Side-chain replacements in a minibinder against a Bacteroidota antitoxin

The starting design is a 90-residue helical minibinder that lays its second helix against an antitoxin from Bacteroidota, with further contacts from its first and third helices. Structures and outcomes alike come from computer prediction, not from an assay.

Target sequence: MAYEEVLTYLQDVLDAIDDMQSCFVGFPNRYDLFENDIMRRCVVERKVEIMGEAINRIRKVDASVVIPNARAIIDTRNRIIHAYDNVQADFLWSLVIRHIPELKKDIECIIADYEEQYNRENNPDFPLG

Starting design: SEARNSAYANTMAAATRQMAEENGMEDEAVDLILFFEVLADAIDEGDEAAFEAAAKNMVKNKPKYKKILKDLGLEQYMGFFDELEEELNQ

Co-folded model of the target and the binder:
Amino acid sequence: MAYEEVLTYLQDVLDAIDDMQSCFVGFPNRYDLFENDIMRRCVVERKVEIMGEAINRIRKVDASVVIPNARAIIDTRNRIIHAYDNVQADFLWSLVIRHIPELKKDIECIIADYEEQYNRENNPDFPLG
Amino acid sequence: SEARNSAYANTMAAATRQMAEENGMEDEAVDLILFFEVLADAIDEGDEAAFEAAAKNMVKNKPKYKKILKDLGLEQYMGFFDELEEELNQ
């Protein structure tokens, strides 16, 4: 079912975000430390690859789902899969500090809206609005 | 100076993306596009450390980025890199 498939991919994005953010618990807000942290950079790259793939799959299943703050994630994912070398640390840092928190809020709102739309279409009871 | 103009950086990112797509150069241009977007973000946030990191990364990649702009017919943006480098050194 398209509904269940899209929700699975949306949850995959949230799970990847949570995994990524867990690696930064207790990590100071210092780019110079992140720049030299090969292991955290690899985790960020891997989780961004997962997020971007899930977002692409959502778009293929249901083009009406709009994720406002997905562009930086999609651009970075495309860089990862099409190049042999690692993504620059400052690009990854910008994602972690600025874009990932906004993406998380988007995905949470979209899940809620998508579930509401499904219930309205599949529940003949009187909808609120 | 346009070095701290986030709207200009976003304009350059969008133009680069469009021309890269039209010319089949998405793989070659992606770092330049990301650079413009990251720079715009740093300016909007007032994040001087992020601004400095983006500018230093640009200086390291300046010949590559200028060549990409030239190949995409966007030579009008090449002077921006020199303006940004000047801002970094102040």
């Amino acid at each position: 079912m398209a509904y269940e498939e899209v929700l699975t991919y949306l949850q995959d994005v949230l799970d990847a975000i949570d995994d990524m953010q867990s690696c930064f618990v207790g990590f100071p807000n210092r780019y110079d430390l992140f720049e030299n942290d090969i292991m955290r950079r690899c985790v960020v790259e891997r989780k961004v690859e997962i997020m971007g793939e899930a977002i692409n799959r959502i778009r293929k299943v249901d083009a009406s789902v709009v994720i406002p703050n997905a562009r930086a994630i999609i651009d970075t994912r495309n860089r990862i899969i099409h190049a042999y070398d690692n993504v620059q640390a400052d690009f990854l840092w910008s994602l972690v500090i600025r874009h990932i928190p906004e993406l998380k809020k988007d995905i949470e709102c979209i899940i809620a809206d998508y579930e509401e739309q499904y219930n309205r279409e599949n529940n003949p009871d009187f909808p609120l609005g | 100076s346009e070095a701290r103009n986030s709207a200009y950086a976003n304009t350059m990112a969008a133009a680069t993306r469009q021309m890269a797509e039209e010319n089949g150069m998405e793989d070659e241009a992606v770092d330049l596009i990301l650079f413009f977007e990251v720079l715009a973000d740093a300016i909007d946030e007032g994040d001087e450390a992020a601004f400095e990191a983006a500018a230093k990364n640009m200086v390291k990649n300046k010949p590559k980025y200028k060549k990409i702009l030239k190949d995409l017919g966007l030579e009008q943006y090449m002077g921006f890199f020199d303006e940004l480098e000047e801002e970094l050194n102040q």

On helix 2, binder Leu34, Phe35 and Val38 gather around target Phe91. Salt bridges join binder Arg17 to target Asp75, binder Asp31 to target Arg79, and binder Asp47 to target Arg98. Each step makes one replacement in the parent, meaning the best binder design so far.

The first mutant is p.Ala53Ser, and its predicted classification is roughly affinity-neutral. Binder Ala53, on helix 3, rests against target Tyr31. Serine keeps that contact and adds hydrogen bonds to target Tyr31 and Asp90, while binder Asp27 lets go of target His82. Gains and losses may cancel, and alanine stays.

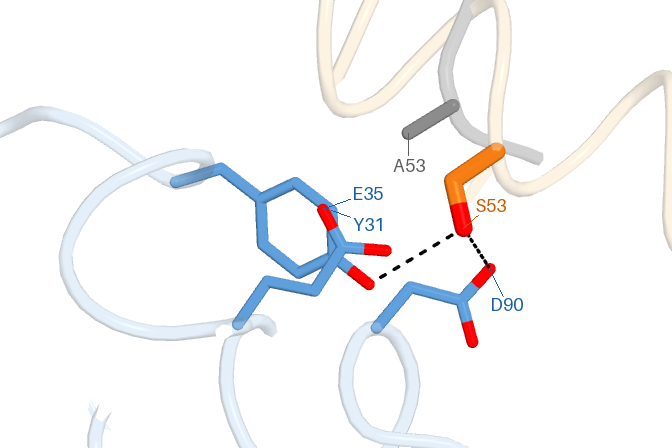
The p.Ala53Ser site, with the old side chain in gray, the new one in orange, and target Tyr31, Glu35 and Asp90 in blue. In every panel, a dashed line is a polar contact in that particular model; some don't hold up in repeat predictions, and the text doesn't count them.

For the p.Leu34His variant, predicted binding deteriorates sharply. Binder Leu34 lies against target Phe91, and with histidine there the binder cannot be placed reliably on the target. A polar ring is probably a poor partner for this hydrophobic spot, so leucine is retained.

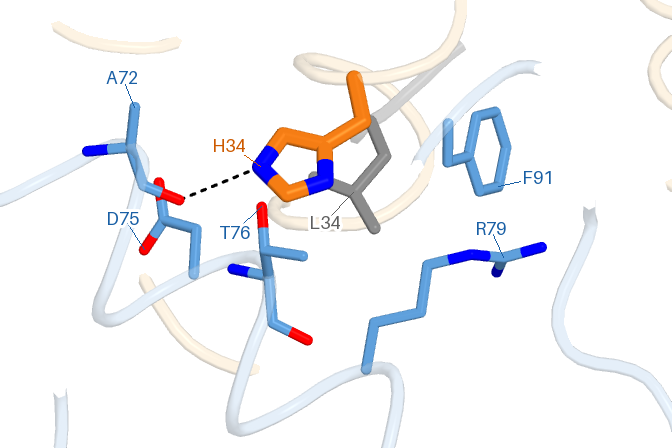
The p.Leu34His site with target Asp75, Thr76, Arg79 and Phe91.

With p.Asn10Arg introduced, the computed affinity rises. Neither side chain at this helix 1 position makes a lasting contact with the target. An unfavorable approach between binder Glu37 and target Asp75 disappears, which may help, but no direct contact explains the gain. Arg10 is carried forward.

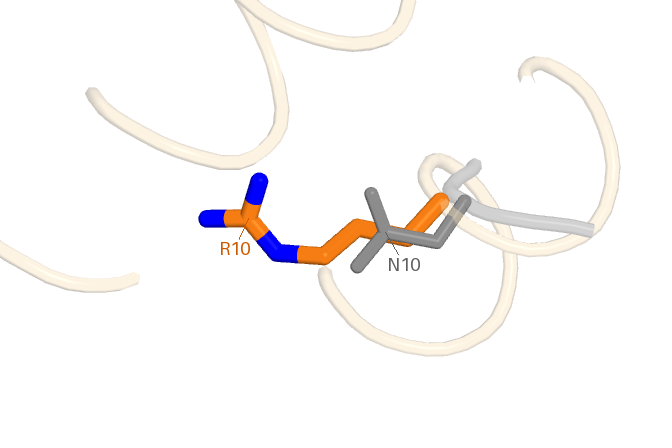
The p.Asn10Arg site, with no target residue near enough to draw.

The replacement p.Ala50Trp leaves the modelled hold on the target much tighter than the parent's. Binder Ala50, on helix 3, only grazes target Arg98. Tryptophan spreads across target Tyr31, Asp90, Trp93, Ser94 and Ile97 and hydrogen-bonds to the backbone of that Asp90, apparently covering a largely hydrophobic patch that a methyl group cannot reach. Elsewhere, binder Glu21 gains a salt bridge to target Arg71, and binder Asp27 leaves target His82. The parent now carries Arg10 and Trp50.

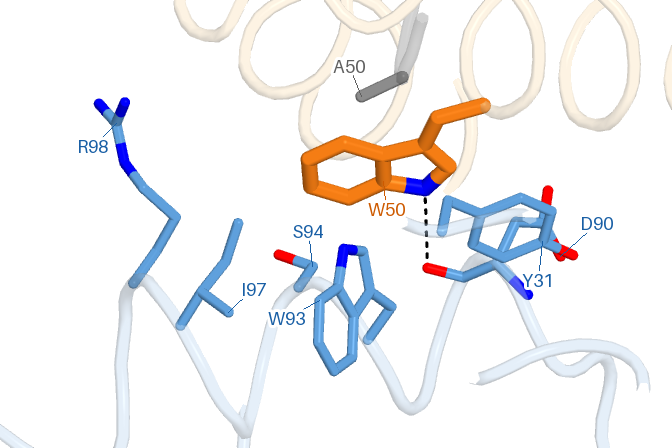
The p.Ala50Trp site with target Tyr31, Asp90, Trp93, Ser94, Ile97 and Arg98.

The predicted outcome of p.Val30Leu is a complex about as stable as before. Valine and leucine at this helix 2 position both lean on target Asp75. The extra carbon finds no new partner, and the parent keeps valine.

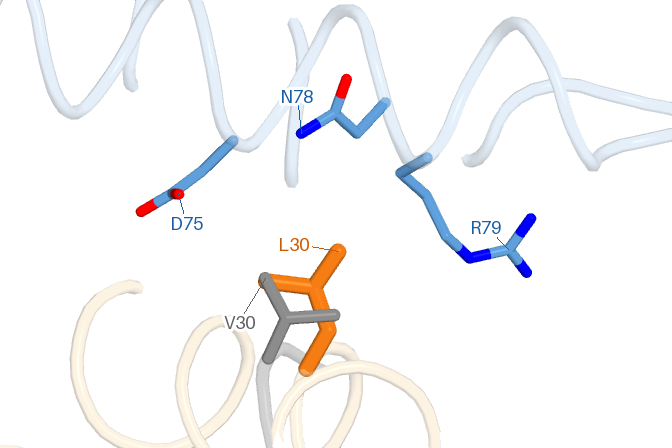
The p.Val30Leu site with target Asp75, Asn78 and Arg79.

Next to the parent, the p.Asp41Trp variant is expected to bind far worse. Binder Asp41, on helix 2, hydrogen-bonds to target Ser94 and forms a salt bridge with target Arg98. The variant yields no trustworthy bound arrangement, so its contacts are unknown, but a bulky neutral ring plausibly crowds this polar site while removing the charge pairing. Aspartate stays.

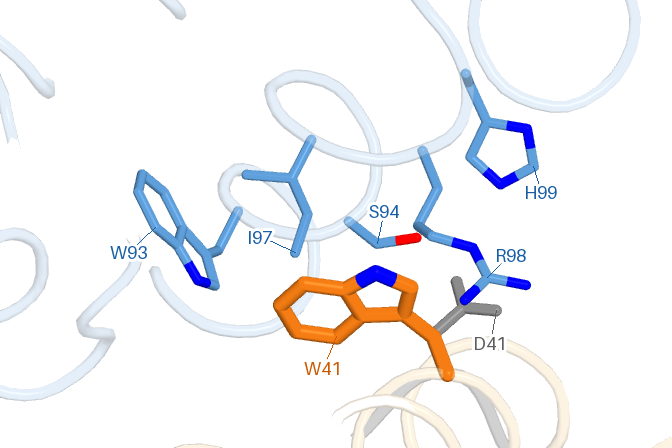
The p.Asp41Trp variant laid onto the parent's pose, with target Trp93, Ser94, Ile97, Arg98 and His99.

Mutant p.Ala54Val is classed by the prediction as about affinity-neutral. On helix 3, binder Ala54 hardly reaches target Asp90, whereas valine sits against it. Pressing a small hydrophobic group onto a charged residue presumably earns little, and the parent is unchanged.

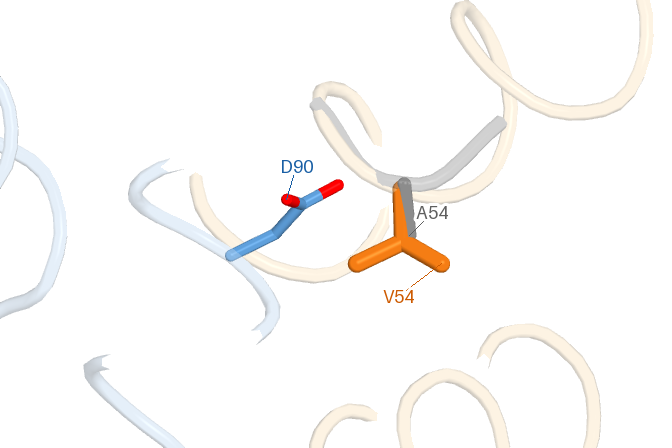
The p.Ala54Val site with target Asp90.

For the p.Trp50Leu variant, modelled binding deteriorates. Leucine still meets target Asp90, Trp93 and Ser94, but gives up target Tyr31 and Ile97 along with the backbone hydrogen bond. Being hydrophobic seems insufficient without the breadth to span the patch, so tryptophan remains.

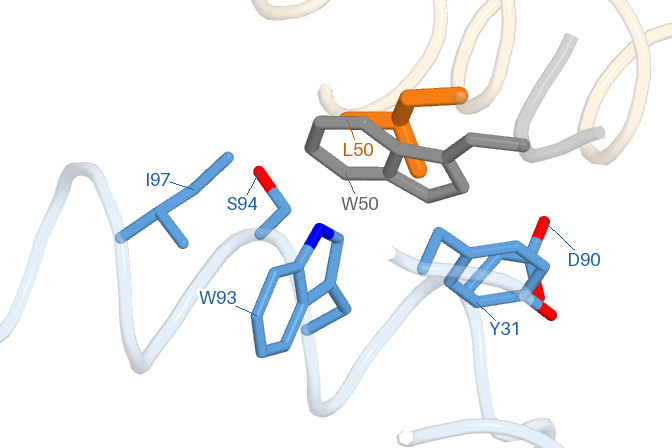
The p.Trp50Leu site with target Tyr31, Asp90, Trp93, Ser94 and Ile97.

With p.Arg17Lys introduced, the predicted affinity falls. Binder Arg17, on helix 1, forms a salt bridge with target Asp75 and lies alongside target Arg71 despite their like charges. Lysine holds neither, and the bridge from binder Glu21 to target Arg71 also goes. Since the charge is conserved, arginine's reach and flat guanidinium group probably matter. It is kept.

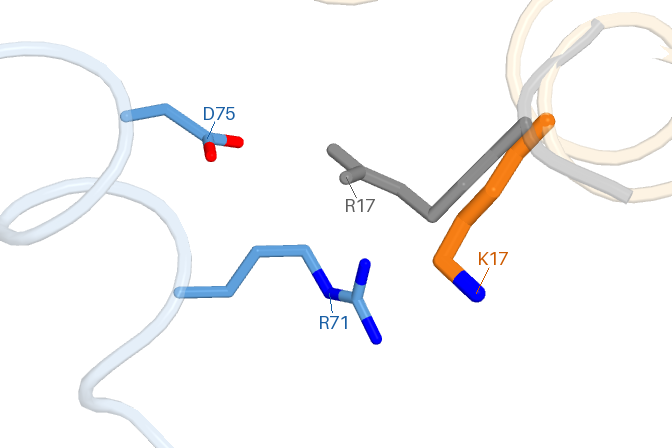
The p.Arg17Lys site with target Arg71 and Asp75.

The replacement p.Trp50Ser leaves the computed hold on the target looser. Serine hydrogen-bonds to target Arg98 but surrenders all of tryptophan's packing. That polar link appears to be poor compensation for uncovering the patch, and the parent stands.

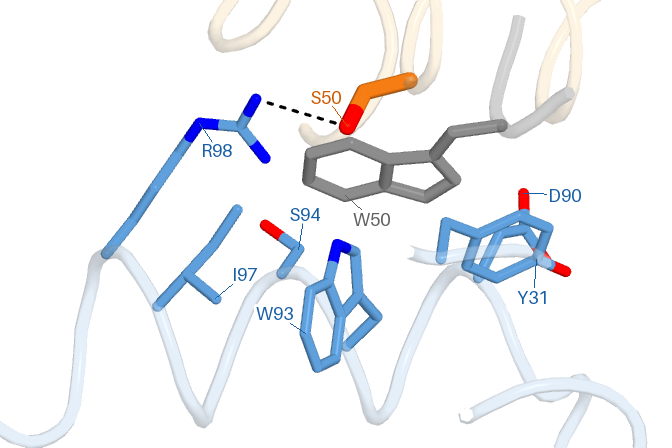
The p.Trp50Ser site with target Tyr31, Trp93, Ile97 and Arg98.

The modelled outcome of p.Trp50Phe is essentially unchanged stability of the complex. Phenylalanine covers the same target residues as tryptophan, including Tyr31 and Ile97, without bonding to the backbone of target Asp90. This suggests that a broad aromatic face matters more than that hydrogen bond. With no clear gain, the parent keeps Trp50.

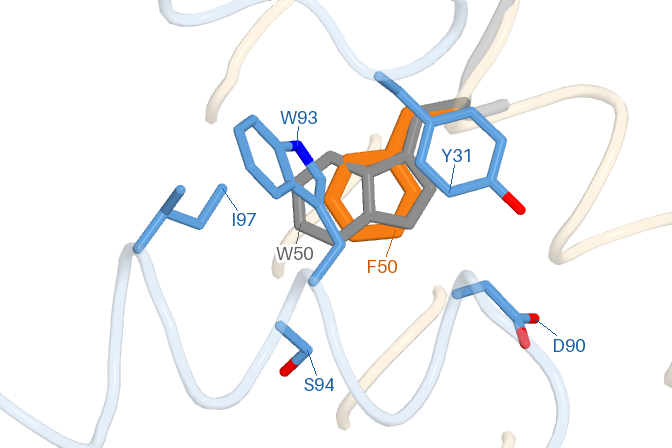
The p.Trp50Phe site with target Tyr31, Asp90, Trp93, Ser94 and Ile97.

Compared with the parent, the p.Asp41Thr variant is predicted to bind worse. Threonine still touches target Arg98, but loses the salt bridge to it and the hydrogen bond to target Ser94. Binder Asp44 and Glu45 lose their bridges to that arginine too. Since a small neutral residue falls short as well as a large one, the negative charge itself seems important, and Asp41 stays.

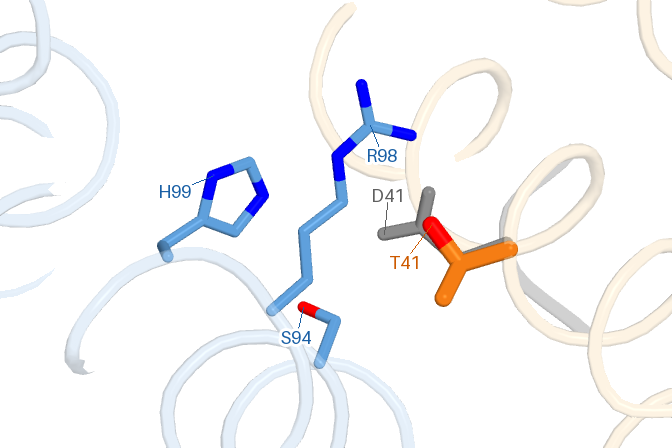
The p.Asp41Thr site with target Ser94, Arg98 and His99.

For mutant p.Glu45Tyr, the computed classification is close to affinity-neutral. Binder Glu45, late in helix 2, hydrogen-bonds to target Asn29, touches target Ile97 and pairs with target Arg98. Tyrosine drops the polar links and lies against the latter two residues, so packing may make up for the lost charge. The replacement is not carried forward.

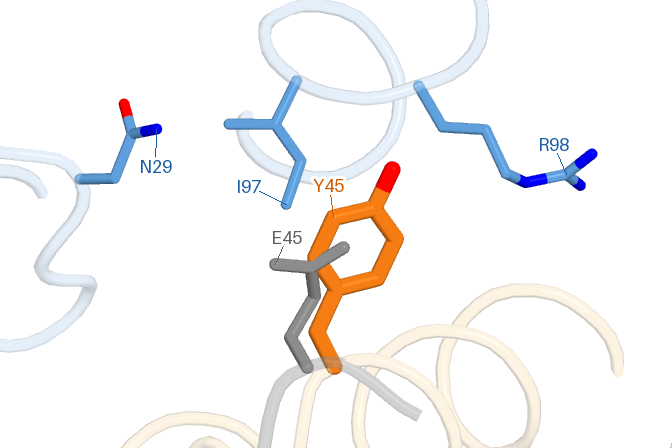
The p.Glu45Tyr site with target Asn29, Ile97 and Arg98.

For the p.Trp50Val variant, binding is expected to deteriorate. Valine reaches target Tyr31 and Trp93 but not target Asp90, Ser94 or Ile97, and nearby binder Glu45 and Asp47 lose their hydrogen bonds. As with leucine, partial coverage of the patch is the likely cost. Trp50 is retained.

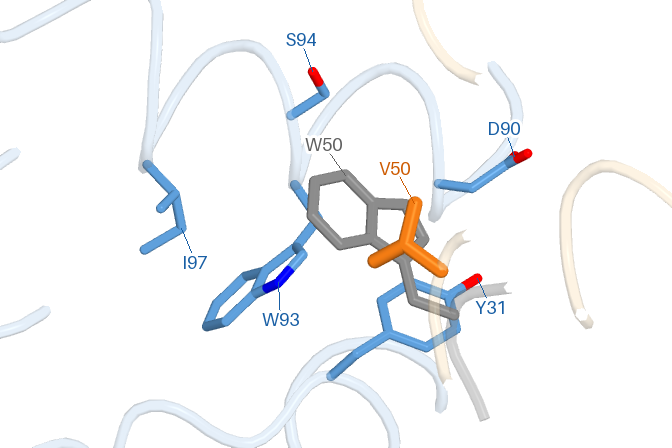
The p.Trp50Val site with target Tyr31, Asp90, Trp93, Ser94 and Ile97.

With p.Leu34Met introduced, the modelled affinity holds about steady. Methionine stays against target Phe91 and trades a contact with target Asp75 for one with target Thr76. Taken with the histidine result, this suggests that the position needs a nonpolar side chain but allows some variation in shape. Leucine remains in the parent.

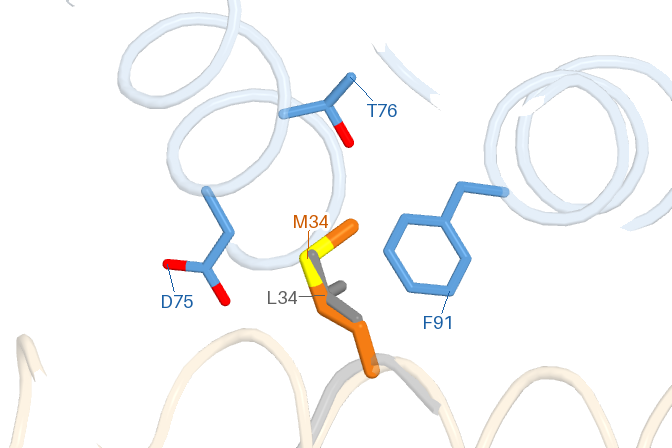
The p.Leu34Met site with target Asp75, Thr76 and Phe91.

The replacement p.Val38Leu leaves the predicted grip on the target looser than the parent's. Both side chains at this helix 2 position sit against target Asp90 and Phe91, so the contacts do not explain the drop. The longer leucine may fit less comfortably, and valine stays.

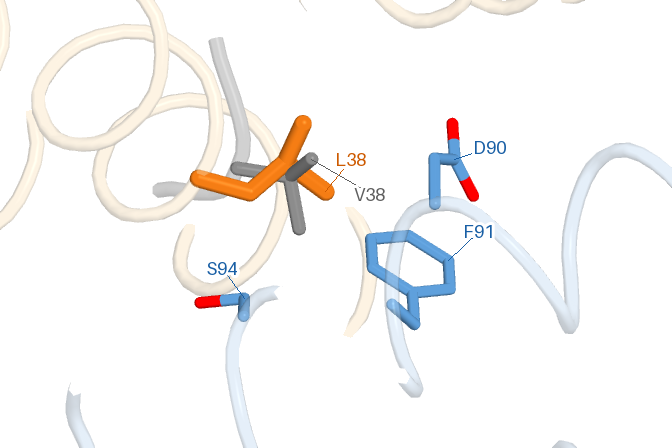
The p.Val38Leu site with target Asp90, Phe91 and Ser94.

The computed outcome of p.Ala53Tyr is a strongly destabilized complex. Tyrosine touches target Tyr31 just as alanine does, so no lost contact accounts for this. Because serine was tolerated here in the starting design, lack of room for a large ring is a reasonable guess. Alanine is kept.

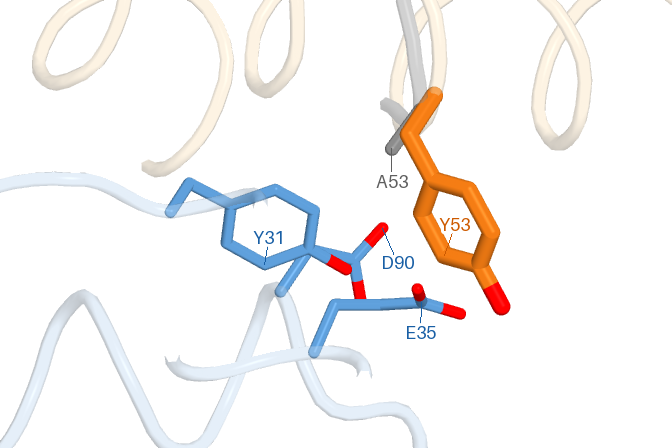
The p.Ala53Tyr site with target Tyr31, Glu35 and Asp90.

Next to the parent, the p.Asp47Tyr variant is predicted to bind far worse. Binder Asp47, in the loop between helices 2 and 3, hydrogen-bonds to the backbone of target Tyr31. With tyrosine, no dependable placement of the binder emerges. The short carboxylate may anchor the loop in a way that a bulky ring cannot, and it stays.

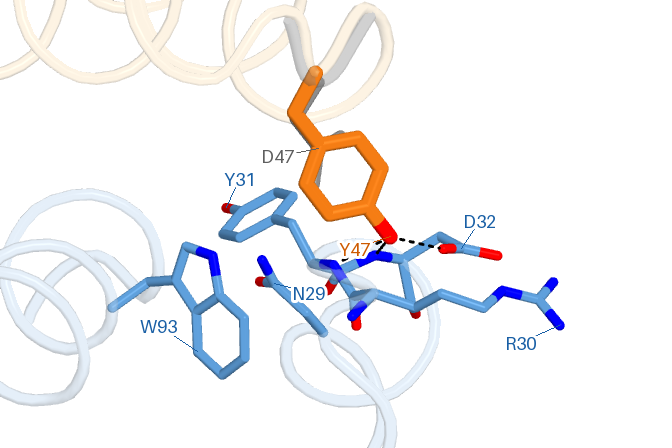
The p.Asp47Tyr site with target Asn29, Arg30, Tyr31, Asp32 and Trp93.

The best design overall is the start plus p.Asn10Arg and p.Ala50Trp. It is predicted to bind far better than the start, with a confidently modelled interface.

Final design: SEARNSAYARTMAAATRQMAEENGMEDEAVDLILFFEVLADAIDEGDEAWFEAAAKNMVKNKPKYKKILKDLGLEQYMGFFDELEEELNQ

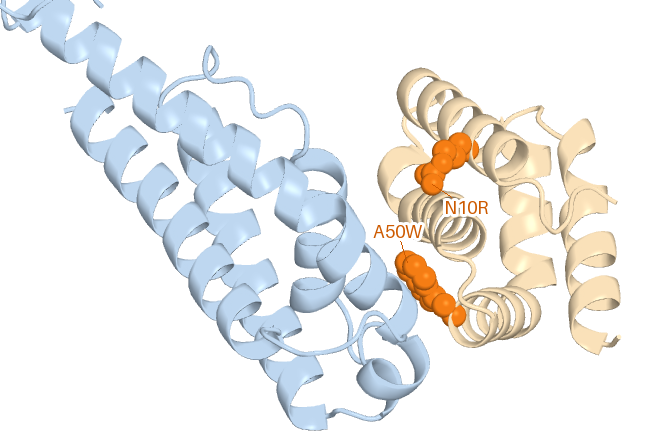
The whole final complex, with the target in pale blue, the binder in pale orange and the side chains that differ from the start as orange spheres.

Against this target, the predictions favor a broad aromatic side chain, tryptophan or phenylalanine, at binder position 50 to cover the patch around target Tyr31, Trp93 and Ile97. Beside target Phe91, they favor leucine or methionine at binder position 34 and valine at 38. The charged anchors are binder Asp41 facing target Arg98 and binder Arg17 facing target Asp75, while binder Asp47 holds the backbone of target Tyr31. Arginine is also preferred to asparagine at binder position 10, for unclear reasons.

Binder positions 30, 45 and 54 each tolerate the one alternative tried, and position 53 does best when small. The predictions argue against small or aliphatic residues at binder position 50, bulky rings at 41, 47 or 53, and histidine at 34. Even modest changes to the binder, namely lysine at 17, leucine at 38 and threonine at 41, weaken predicted binding.